Scientist: The surface this nanobody covers is mostly helical, with a short stretch of loop, and belongs to an HK97 gp10 family phage protein from Sphingobium.

The target sequence is: MAKVDLSKFIDNSLKAEFEAKPYDISKDRSKLTARLEAALAQFTSNGNVKGPKLWKAKNGVVEFKAAVNGVDLTINGSTTNYIPESQFEPFLNALIEATNEGAFDTVFAAGAAAPAKTSGASKQKRNVSEASRLNIRVGGFRRGGKTDAEIRKQLTREGVDKAAIEAAIAYKRPGR

The starting nanobody is: EVQLVESGGGLVQAGGSLRLSCVASGIDSLKGLLAWYRQPPGNERDWVATIGRSVIGYADSVKGRFTVSRDNAKNTLYLQMNSLEPEDTATYYCWDHRNRIWGQGTLVTVSS

The predicted pose of the binder on its target:
């Protein structure tokens, strides 16, 4: 056996800690909200404002998909979602607000730490909190004319937990 | 809460200029995507211009004549309107996309 064991002083896994950059979640939130604002500007300007290609409209329906740092966002269990055209502006505003409230923070953190693993989109679906998904859905139901009683009934039929339903109905967006 | 108040409208001859202001109050005012709309007499509101953090755009009918800007320190959105035409006659509204709030409107009348 070696008489001197230098390895007991060495931990090369600390290289990652030494090289770590400070993580700033507000920067990633701003990046996503800026892209969502550009999409909103495109939509509300009849296409006159340039911006990223996050959406397209056909037959009164908007197809929407977004990514940050190569990581697709999962919303309502899918990375591609279909929204009635009349609901797209409210949807984008809700998504901007959800982003500012931290709905995608775990996606940003995973993307910042993960090297280029392709097909990570399926792993990202769990990063949007169930509460944030429900808040968006309830907002959409209200904009579609449903009463809170109708919303409770529908979510109960879908198997959503009662406490989660009441939290989503009670949720109040900042600014209004 | 956020309130939006437009000012600067009035009567002007064709070819003239006006500058509209939209003053906001509230903690989150004028931090997001902002727009000017106009409603000609007897018609629907039409989009005029949009300004955000990284975007700016104009309707084709006003491009090159109108300039949108904002002063974040004063919570004020501006619309500089040059080379005004009679078809620019409308009530002009500011719109805050983030707070989903309209201003009360300011009337612009362009005489020939």
């Amino acid at each position: 056996m070696a008489k001197v064991d230098l390895s007991k002083f060495i931990d090369n896994s600390l290289k990652a800690e030494f090289e770590a950059k400070p993580y700033d979640i507000s920067k990633d939130r701003s990046k996503l909200t800026a892209r969502l604002e550009a999409a909103l500007a495109q939509f509300t300007s009849n296409g006159n404002v340039k911006g990223p290609k996050l959406w397209k409209a056909k037959n009164g329906v908007v197809e929407f998909k977004a990514a940050v740092n190569g990581v697709d966002l999962t919303i309502n269990g899918s990375t591609t979602n279909y929204i009635p055209e009349s609901q797209f502006e409210p949807f984008l505003n809700a998504l901007i607000e959800a982003t500012n409230e931290g709905a995608f923070d775990t996606v940003f953190a995973a993307g910042a730490a993960a090297p280029a693993k392709t097909s990570g989109a399926s792993k990202q679906k769990r990063n949007v909190s169930e509460a944030s998904r429900l808040n968006i859905r309830v907002g959409g139901f209200r904009r579609g004319g449903k009463t809170d009683a109708e919303i409770r009934k529908q979510l109960t039929r879908e198997g959503v937990d009662k406490a989660a339903i009441e939290a989503a109905i009670a949720y109040k967006r900042p600014g209004r | 809460e956020v309130q939006l108040v437009e000012s600067g409208g009035g009567l002007v001859q064709a070819g003239g200029s006006l500058r509209l202001s939209c003053v906001a109050s509230g903690i989150d005012s004028l931090k997001g995507l902002l727009a000017w709309y106009r409603q000609p007499p007897g018609n629907e509101r039409d989009w005029v211009a949009t300004i955000g953090r990284s975007v700016i755009g104009y309707a084709d009918s006003v491009k090159g004549r109108f300039t949108v800007s904002r002063d974040n320190a004063k919570n004020t959105l501006y619309l500089q309107m040059n080379s005004l035409e009679p078809e620019d006659t409308a009530t002009y509204y500011c719109w805050d996309h983030r707070n989903r709030i309209w201003g009360q409107g300011t009337l612009v009348t362009v005489s020939s």

Numbering runs sequentially along each chain, with no antibody scheme. How do the two meet?

Colleague: Every structure and outcome here is computed, and none is measured. The binder's Leu33 lies against the target's Leu40 and Ala41, and its framework Trp47 covers Ser45, Asn48 and Val49. Its CDR2 meets the target's helix around Glu37, while CDR3 reaches another helix at Glu89 and Asn93.

Scientist: Each candidate alters the binder and is compared with the best design so far. What happens with p.Arg53Trp in CDR2 plus p.His97Leu in CDR3?

Colleague: Predicted binding is greatly reduced. Arg53 hydrogen-bonds to the target's Thr33 and forms a salt bridge with Glu37, while His97 touches Leu40 and Thr44 and bonds to Glu89 and Asn93. Losing these polar side chains may be costly, but the candidate has no reliable pose, and neither mutation can be blamed alone.

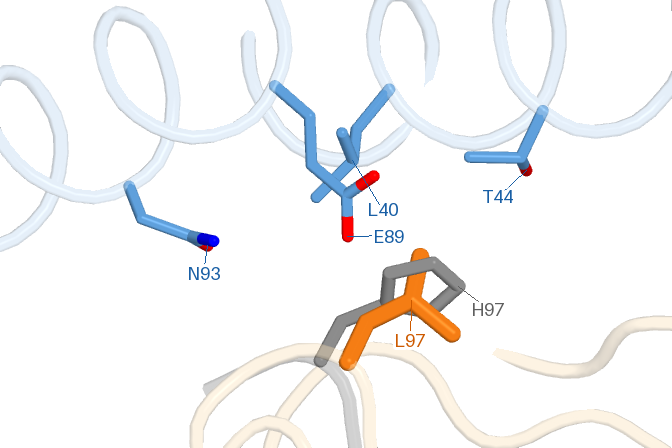
Position 97 in p.His97Leu, with the old side chain gray, the new one orange, and the target's Leu40, Thr44, Glu89 and Asn93 blue. Dashes in these pictures mark polar contacts in a single prediction; the text goes by what most predictions agree on, which may be fewer bonds.

Scientist: And p.Val55Ile, in CDR2?

Colleague: It ranks lower. Valine rests against the target's Ala38 and Val49, whereas with isoleucine the binder cannot be placed with confidence. Perhaps there is little room for an extra carbon.

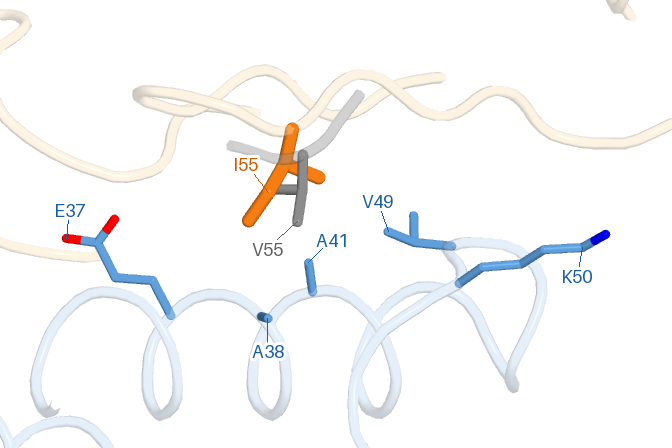
The site of p.Val55Ile, near the target's Glu37, Ala38, Ala41 and Val49.

Scientist: How does p.Trp95Tyr in CDR3 fare?

Colleague: Predicted binding is improved. Tryptophan only grazes the target's Glu89, while tyrosine hydrogen-bonds to it, and a hydroxyl is a natural partner for a carboxylate. The binder's Arg53 loses its packing against Thr33, but this becomes the best design so far.

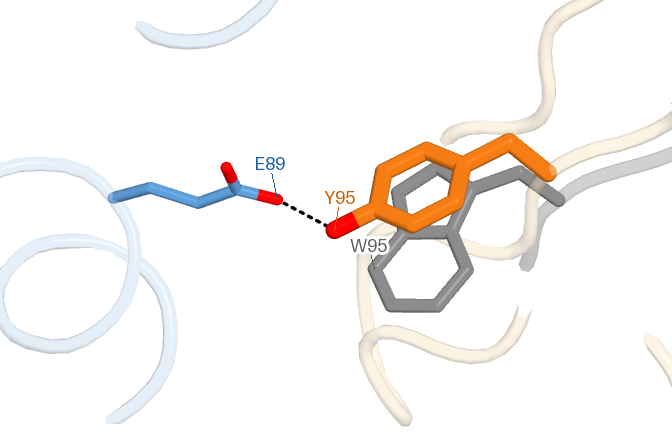
The mutation p.Trp95Tyr beside the target's Glu89.

Scientist: What about p.Leu33Lys, in CDR1?

Colleague: That scores far below the best design so far. Leucine nestles against the target's Glu37, Leu40 and Ala41, and the lysine version has no dependable pose. Despite the nearby glutamate, a charge probably suits this largely nonpolar patch poorly.

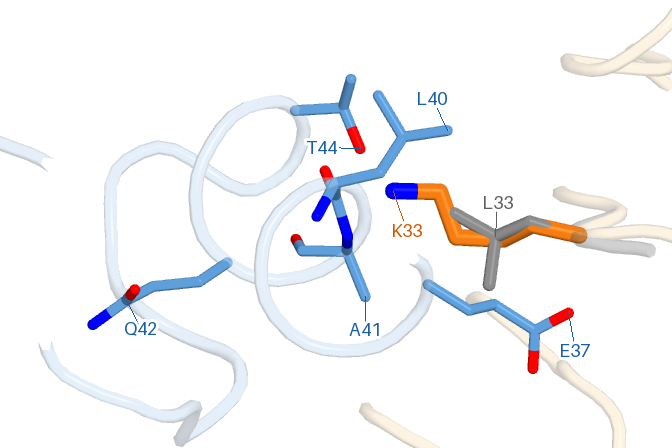
The p.Leu33Lys variant laid onto the earlier pose, near the target's Glu37, Leu40 and Ala41.

Scientist: Suppose p.Leu33Thr comes with p.Gly57Ala in CDR2?

Colleague: Predicted binding is much weaker, and the placement is uncertain. Threonine is shorter and more polar than the leucine covering the target's Leu40 and Ala41, and alanine adds a methyl where glycine skims Val49. Either could be responsible.

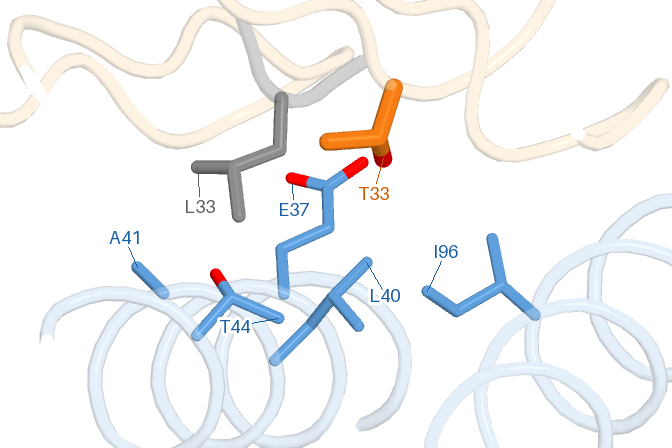
The site of p.Leu33Thr, with the target's Glu37, Leu40, Ala41 and Thr44.

Scientist: What does p.Ser54Ile do in CDR2?

Colleague: It ranks lower. Serine hardly reaches the target's Ala34 and Glu37, while isoleucine sits against Ala34 and Ala38. The binder's Arg53 gains a hydrogen bond to Ser30 but loses a backbone bond to Glu37, which may outweigh the added packing.

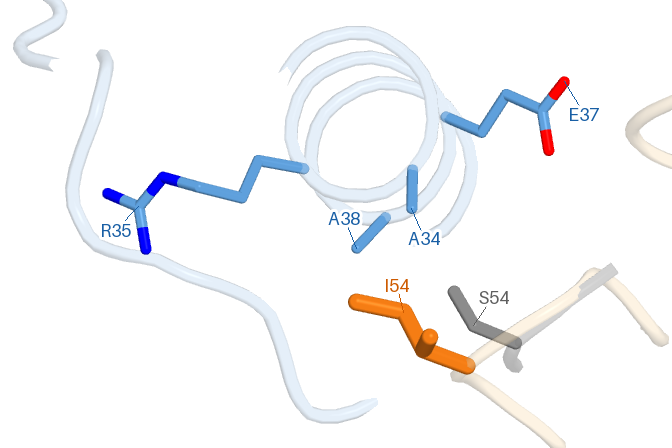
The mutation p.Ser54Ile near the target's Ala34, Glu37 and Ala38.

Scientist: And p.Arg53His together with p.Ser54Phe?

Colleague: This candidate is predicted to bind more tightly, and both mutations carry forward. His53 keeps a backbone hydrogen bond to the target's Glu37 but gives up arginine's contacts with Ser30, Thr33 and Ala34. Phe54 lies across Thr33, Ala34 and Glu37, far more contact than serine makes. The backbones of Phe54 and Val55 now also bond to Glu37, and Val55 rests against it. The loop seems to fit the helix better, though the credit belongs to the pair.

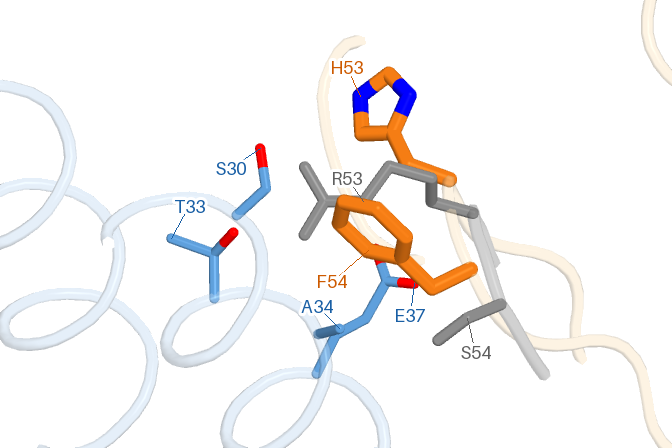
The mutations p.Arg53His and p.Ser54Phe, with the target's Ser30, Thr33, Ala34 and Glu37.

Scientist: What comes of p.Gly52Ala, in the same loop?

Colleague: Predicted binding is sharply reduced. Alanine presses against the target's Glu37, which glycine only brushes, and the binder's Phe54 reaches Ser30. However, Leu33 loses its contact with Glu37, Val55 its backbone bond to that residue, and Tyr95 its bond to Glu89. One methyl appears enough to disturb the wider fit.

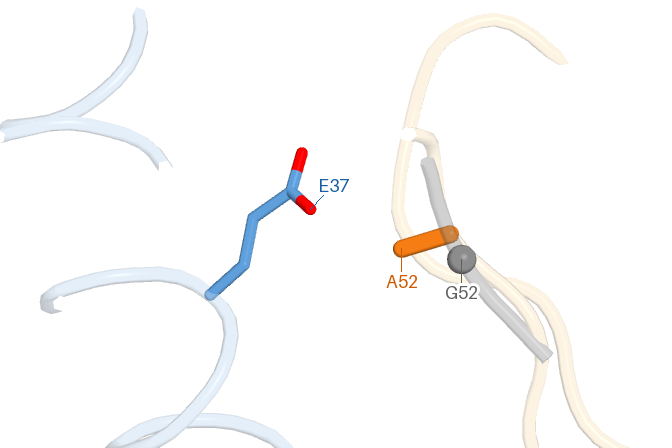
The mutation p.Gly52Ala next to the target's Glu37.

Scientist: Over in CDR3, how about p.Arg100Thr?

Colleague: It scores below the best design so far. Arginine lies against the target's Pro90, while threonine makes only glancing contact with Glu89 and Asn93. It is probably too short to cover the proline ring.

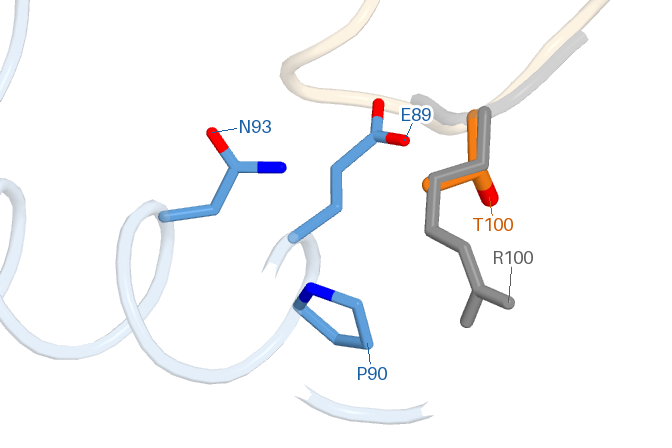
The site of p.Arg100Thr, with the target's Glu89, Pro90 and Asn93.

Scientist: What is the result for p.Gly52Arg?

Colleague: It ranks far lower, with no trustworthy pose. Arginine could in principle pair with the target's Glu37, but it probably cannot fit where glycine sits.

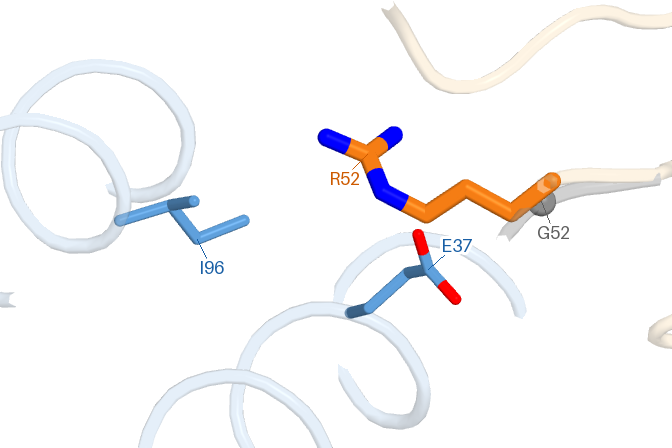
The p.Gly52Arg variant laid onto the earlier pose, with the target's Glu37 and Ile96.

Scientist: And p.Gly52Thr?

Colleague: Predicted binding is again much weaker, and no arrangement is convincing. Threonine branches close to the backbone, so it may crowd the target's Glu37 or restrict a loop shape that glycine allows.

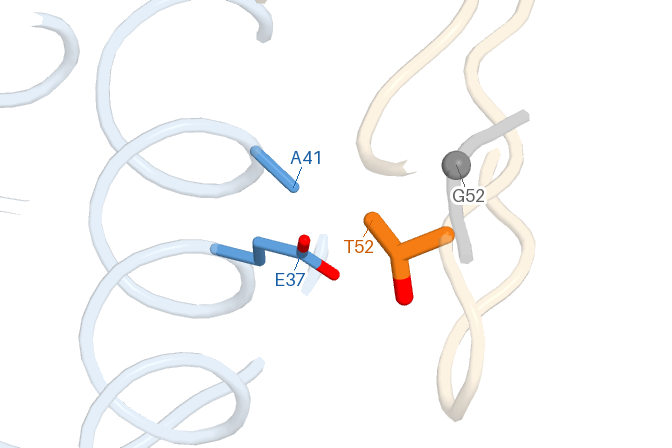
The mutation p.Gly52Thr near the target's Glu37 and Ala41.

Scientist: What if p.Tyr95Trp restores the original residue?

Colleague: The candidate is predicted to bind more weakly. Tyrosine now both bonds to the target's Glu89 and rests against it. Tryptophan also makes a hydrogen bond in this setting but lacks the packing, so tyrosine's advantage may lie in its fit as well as its hydroxyl.

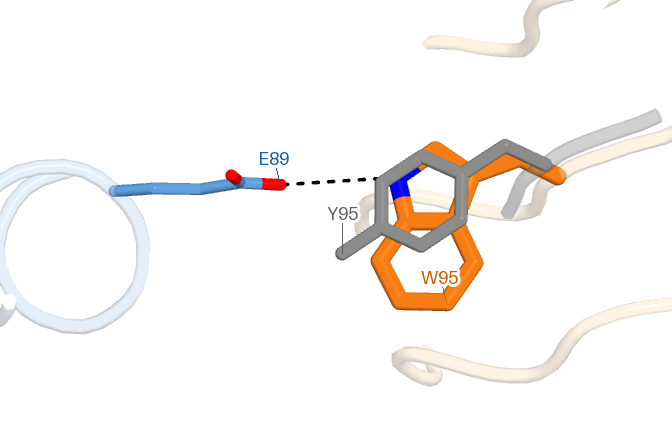
The mutation p.Tyr95Trp beside the target's Glu89.

Scientist: How does p.Gly52Tyr compare?

Colleague: It scores far below the best design so far. Glycine's light contact with the target's Glu37 gives way to an unresolved pose. Small, charged, branched and aromatic replacements all do badly, which suggests that this position needs to stay free of a side chain.

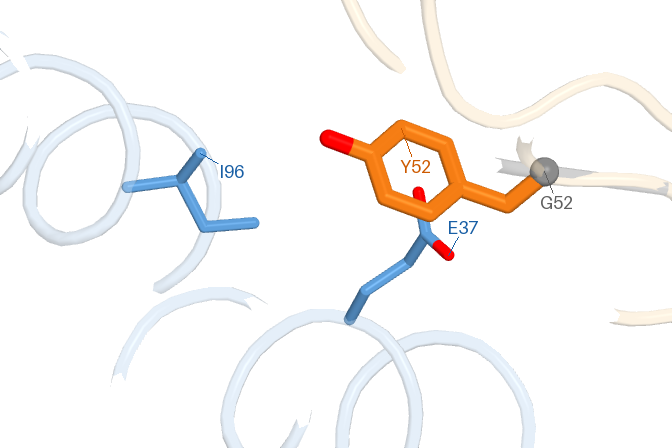
The p.Gly52Tyr variant laid onto the earlier pose, near the target's Glu37 and Ile96.

Scientist: What about p.Arg100Pro?

Colleague: Predicted binding is reduced. Arginine's contact with the target's Pro90 disappears, and proline finds no lasting partner. As with threonine, lack of reach is a plausible cause.

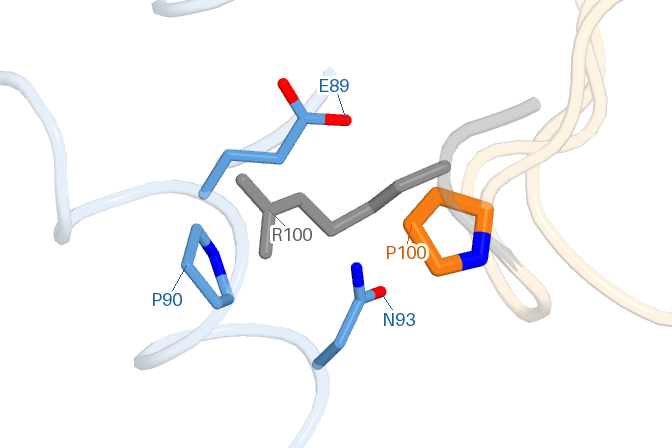
The site of p.Arg100Pro, with the target's Glu89, Pro90 and Asn93.

Scientist: Back in CDR1, what does p.Leu33Val do?

Colleague: It ranks lower. Valine keeps leucine's contacts with the target's Glu37 and Leu40 but misses Ala41. The binder's Val55 trades Ala38 for Ala41, Phe54 touches Ser30, and His97 touches Leu40. These adjustments apparently do not make up for the shorter side chain.

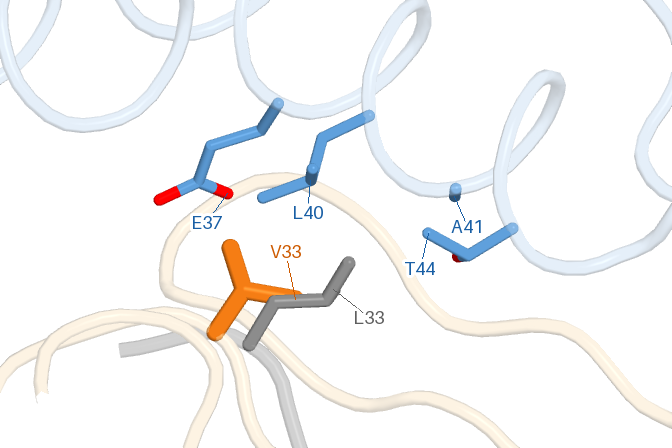
The mutation p.Leu33Val among the target's Glu37, Leu40, Ala41 and Thr44.

Scientist: And p.Arg98Lys, in CDR3?

Colleague: Predicted binding is essentially unchanged. Both positively charged residues only skim the target's Asn93. The binder's Arg100 gains a salt bridge with Glu89 without evident benefit, and Arg98 stays.

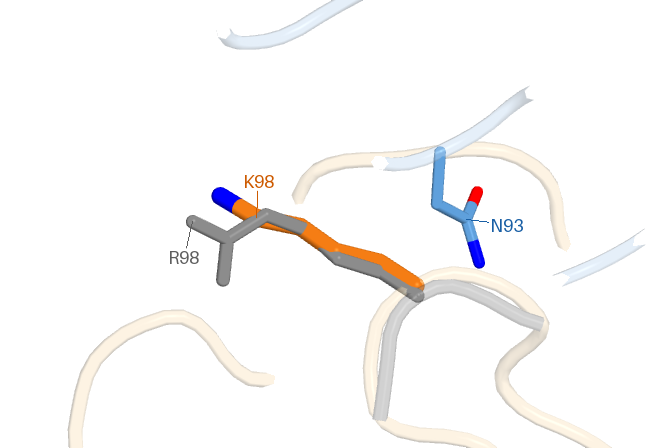
The mutation p.Arg98Lys near the target's Asn93.

Scientist: What happens next door with p.His97Ser?

Colleague: Predicted binding is stronger, making this the best design so far. Serine gives up histidine's contact with the target's Thr44, keeps the hydrogen bond to Glu89 and the backbone bond to Asn93, and adds a side-chain bond to Asn93. The binder's Phe54 also reaches Ser30. A small hydroxyl side chain seems well suited to linking these polar partners.

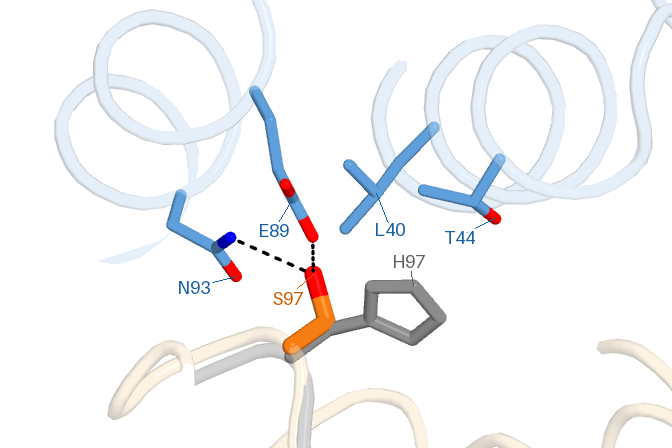
The site of p.His97Ser, with the target's Leu40, Thr44, Glu89 and Asn93.

Scientist: How does p.Leu33Phe fare with p.Arg100His?

Colleague: The pair scores below the best design so far. Phenylalanine meets the target's Glu37, Leu40 and Ala41, just as leucine does, while histidine loses Pro90 and holds no consistent contact. That loss echoes the other replacements of Arg100, but the two effects cannot be separated.

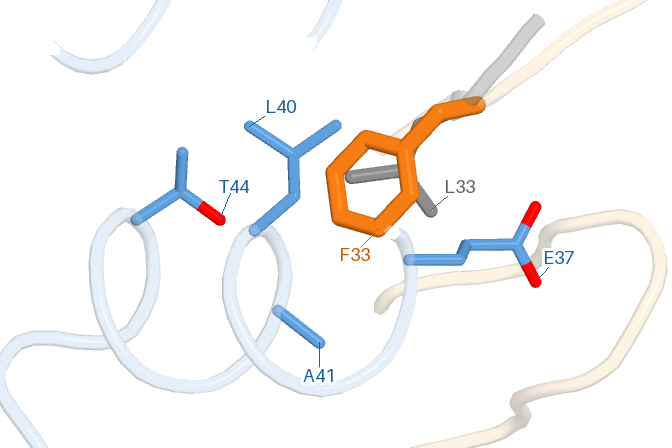
The mutation p.Leu33Phe, with the old binder laid onto the new pose, near the target's Glu37, Leu40, Ala41 and Thr44.

Scientist: Which design is best overall?

Colleague: The one carrying p.Arg53His, p.Ser54Phe, p.Trp95Tyr and p.His97Ser. It ranks far higher than the starting nanobody, and its interface is predicted with confidence.

Its sequence is: EVQLVESGGGLVQAGGSLRLSCVASGIDSLKGLLAWYRQPPGNERDWVATIGHFVIGYADSVKGRFTVSRDNAKNTLYLQMNSLEPEDTATYYCYDSRNRIWGQGTLVTVSS

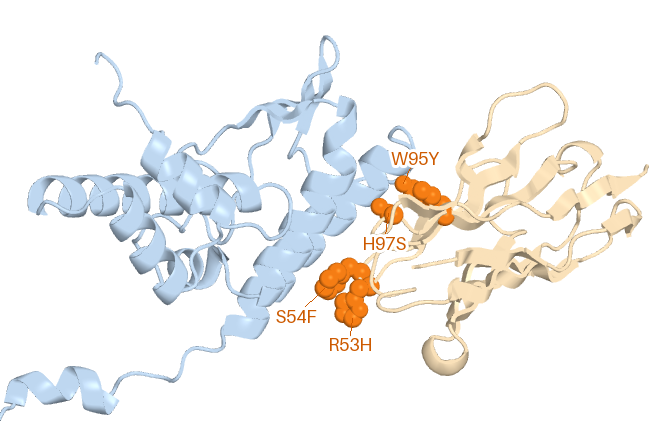
The whole final complex, with the target pale blue, the binder pale orange, and side chains that differ from the start as orange spheres.

Scientist: So what does this target want from a binder?

Colleague: The predictions favor close packing along one helix and well-placed polar groups at the other. On the first, the binder's Leu33 covers the target's Leu40 and Ala41, and its CDR2 backbone at His53, Phe54 and Val55 hydrogen-bonds to Glu37. That arrangement goes with glycine at 52, an aromatic ring at 54 paired with histidine at 53, and a compact valine at 55. From the framework, Tyr37 bonds to the backbone of the target's Thr44 and Trp47 covers Ser45, Asn48 and Val49, though neither is varied here.

At the other helix, the predictions favor hydroxyls, with the binder's Tyr95 bonding to Glu89 and its Ser97 to both Glu89 and Asn93. The long Arg100 reaches the target's Pro90. The binder's Arg98 forms a salt bridge with the target's Glu97 in the final model, although lysine does about as well in an earlier design.

Above all, they argue against a side chain at binder position 52 or lysine at 33. Smaller penalties come with valine at 33, isoleucine at 54 or 55, tryptophan at 95, and shorter residues at 100. An added contact may be worth little if it costs the backbone hydrogen bonds to the target's Glu37.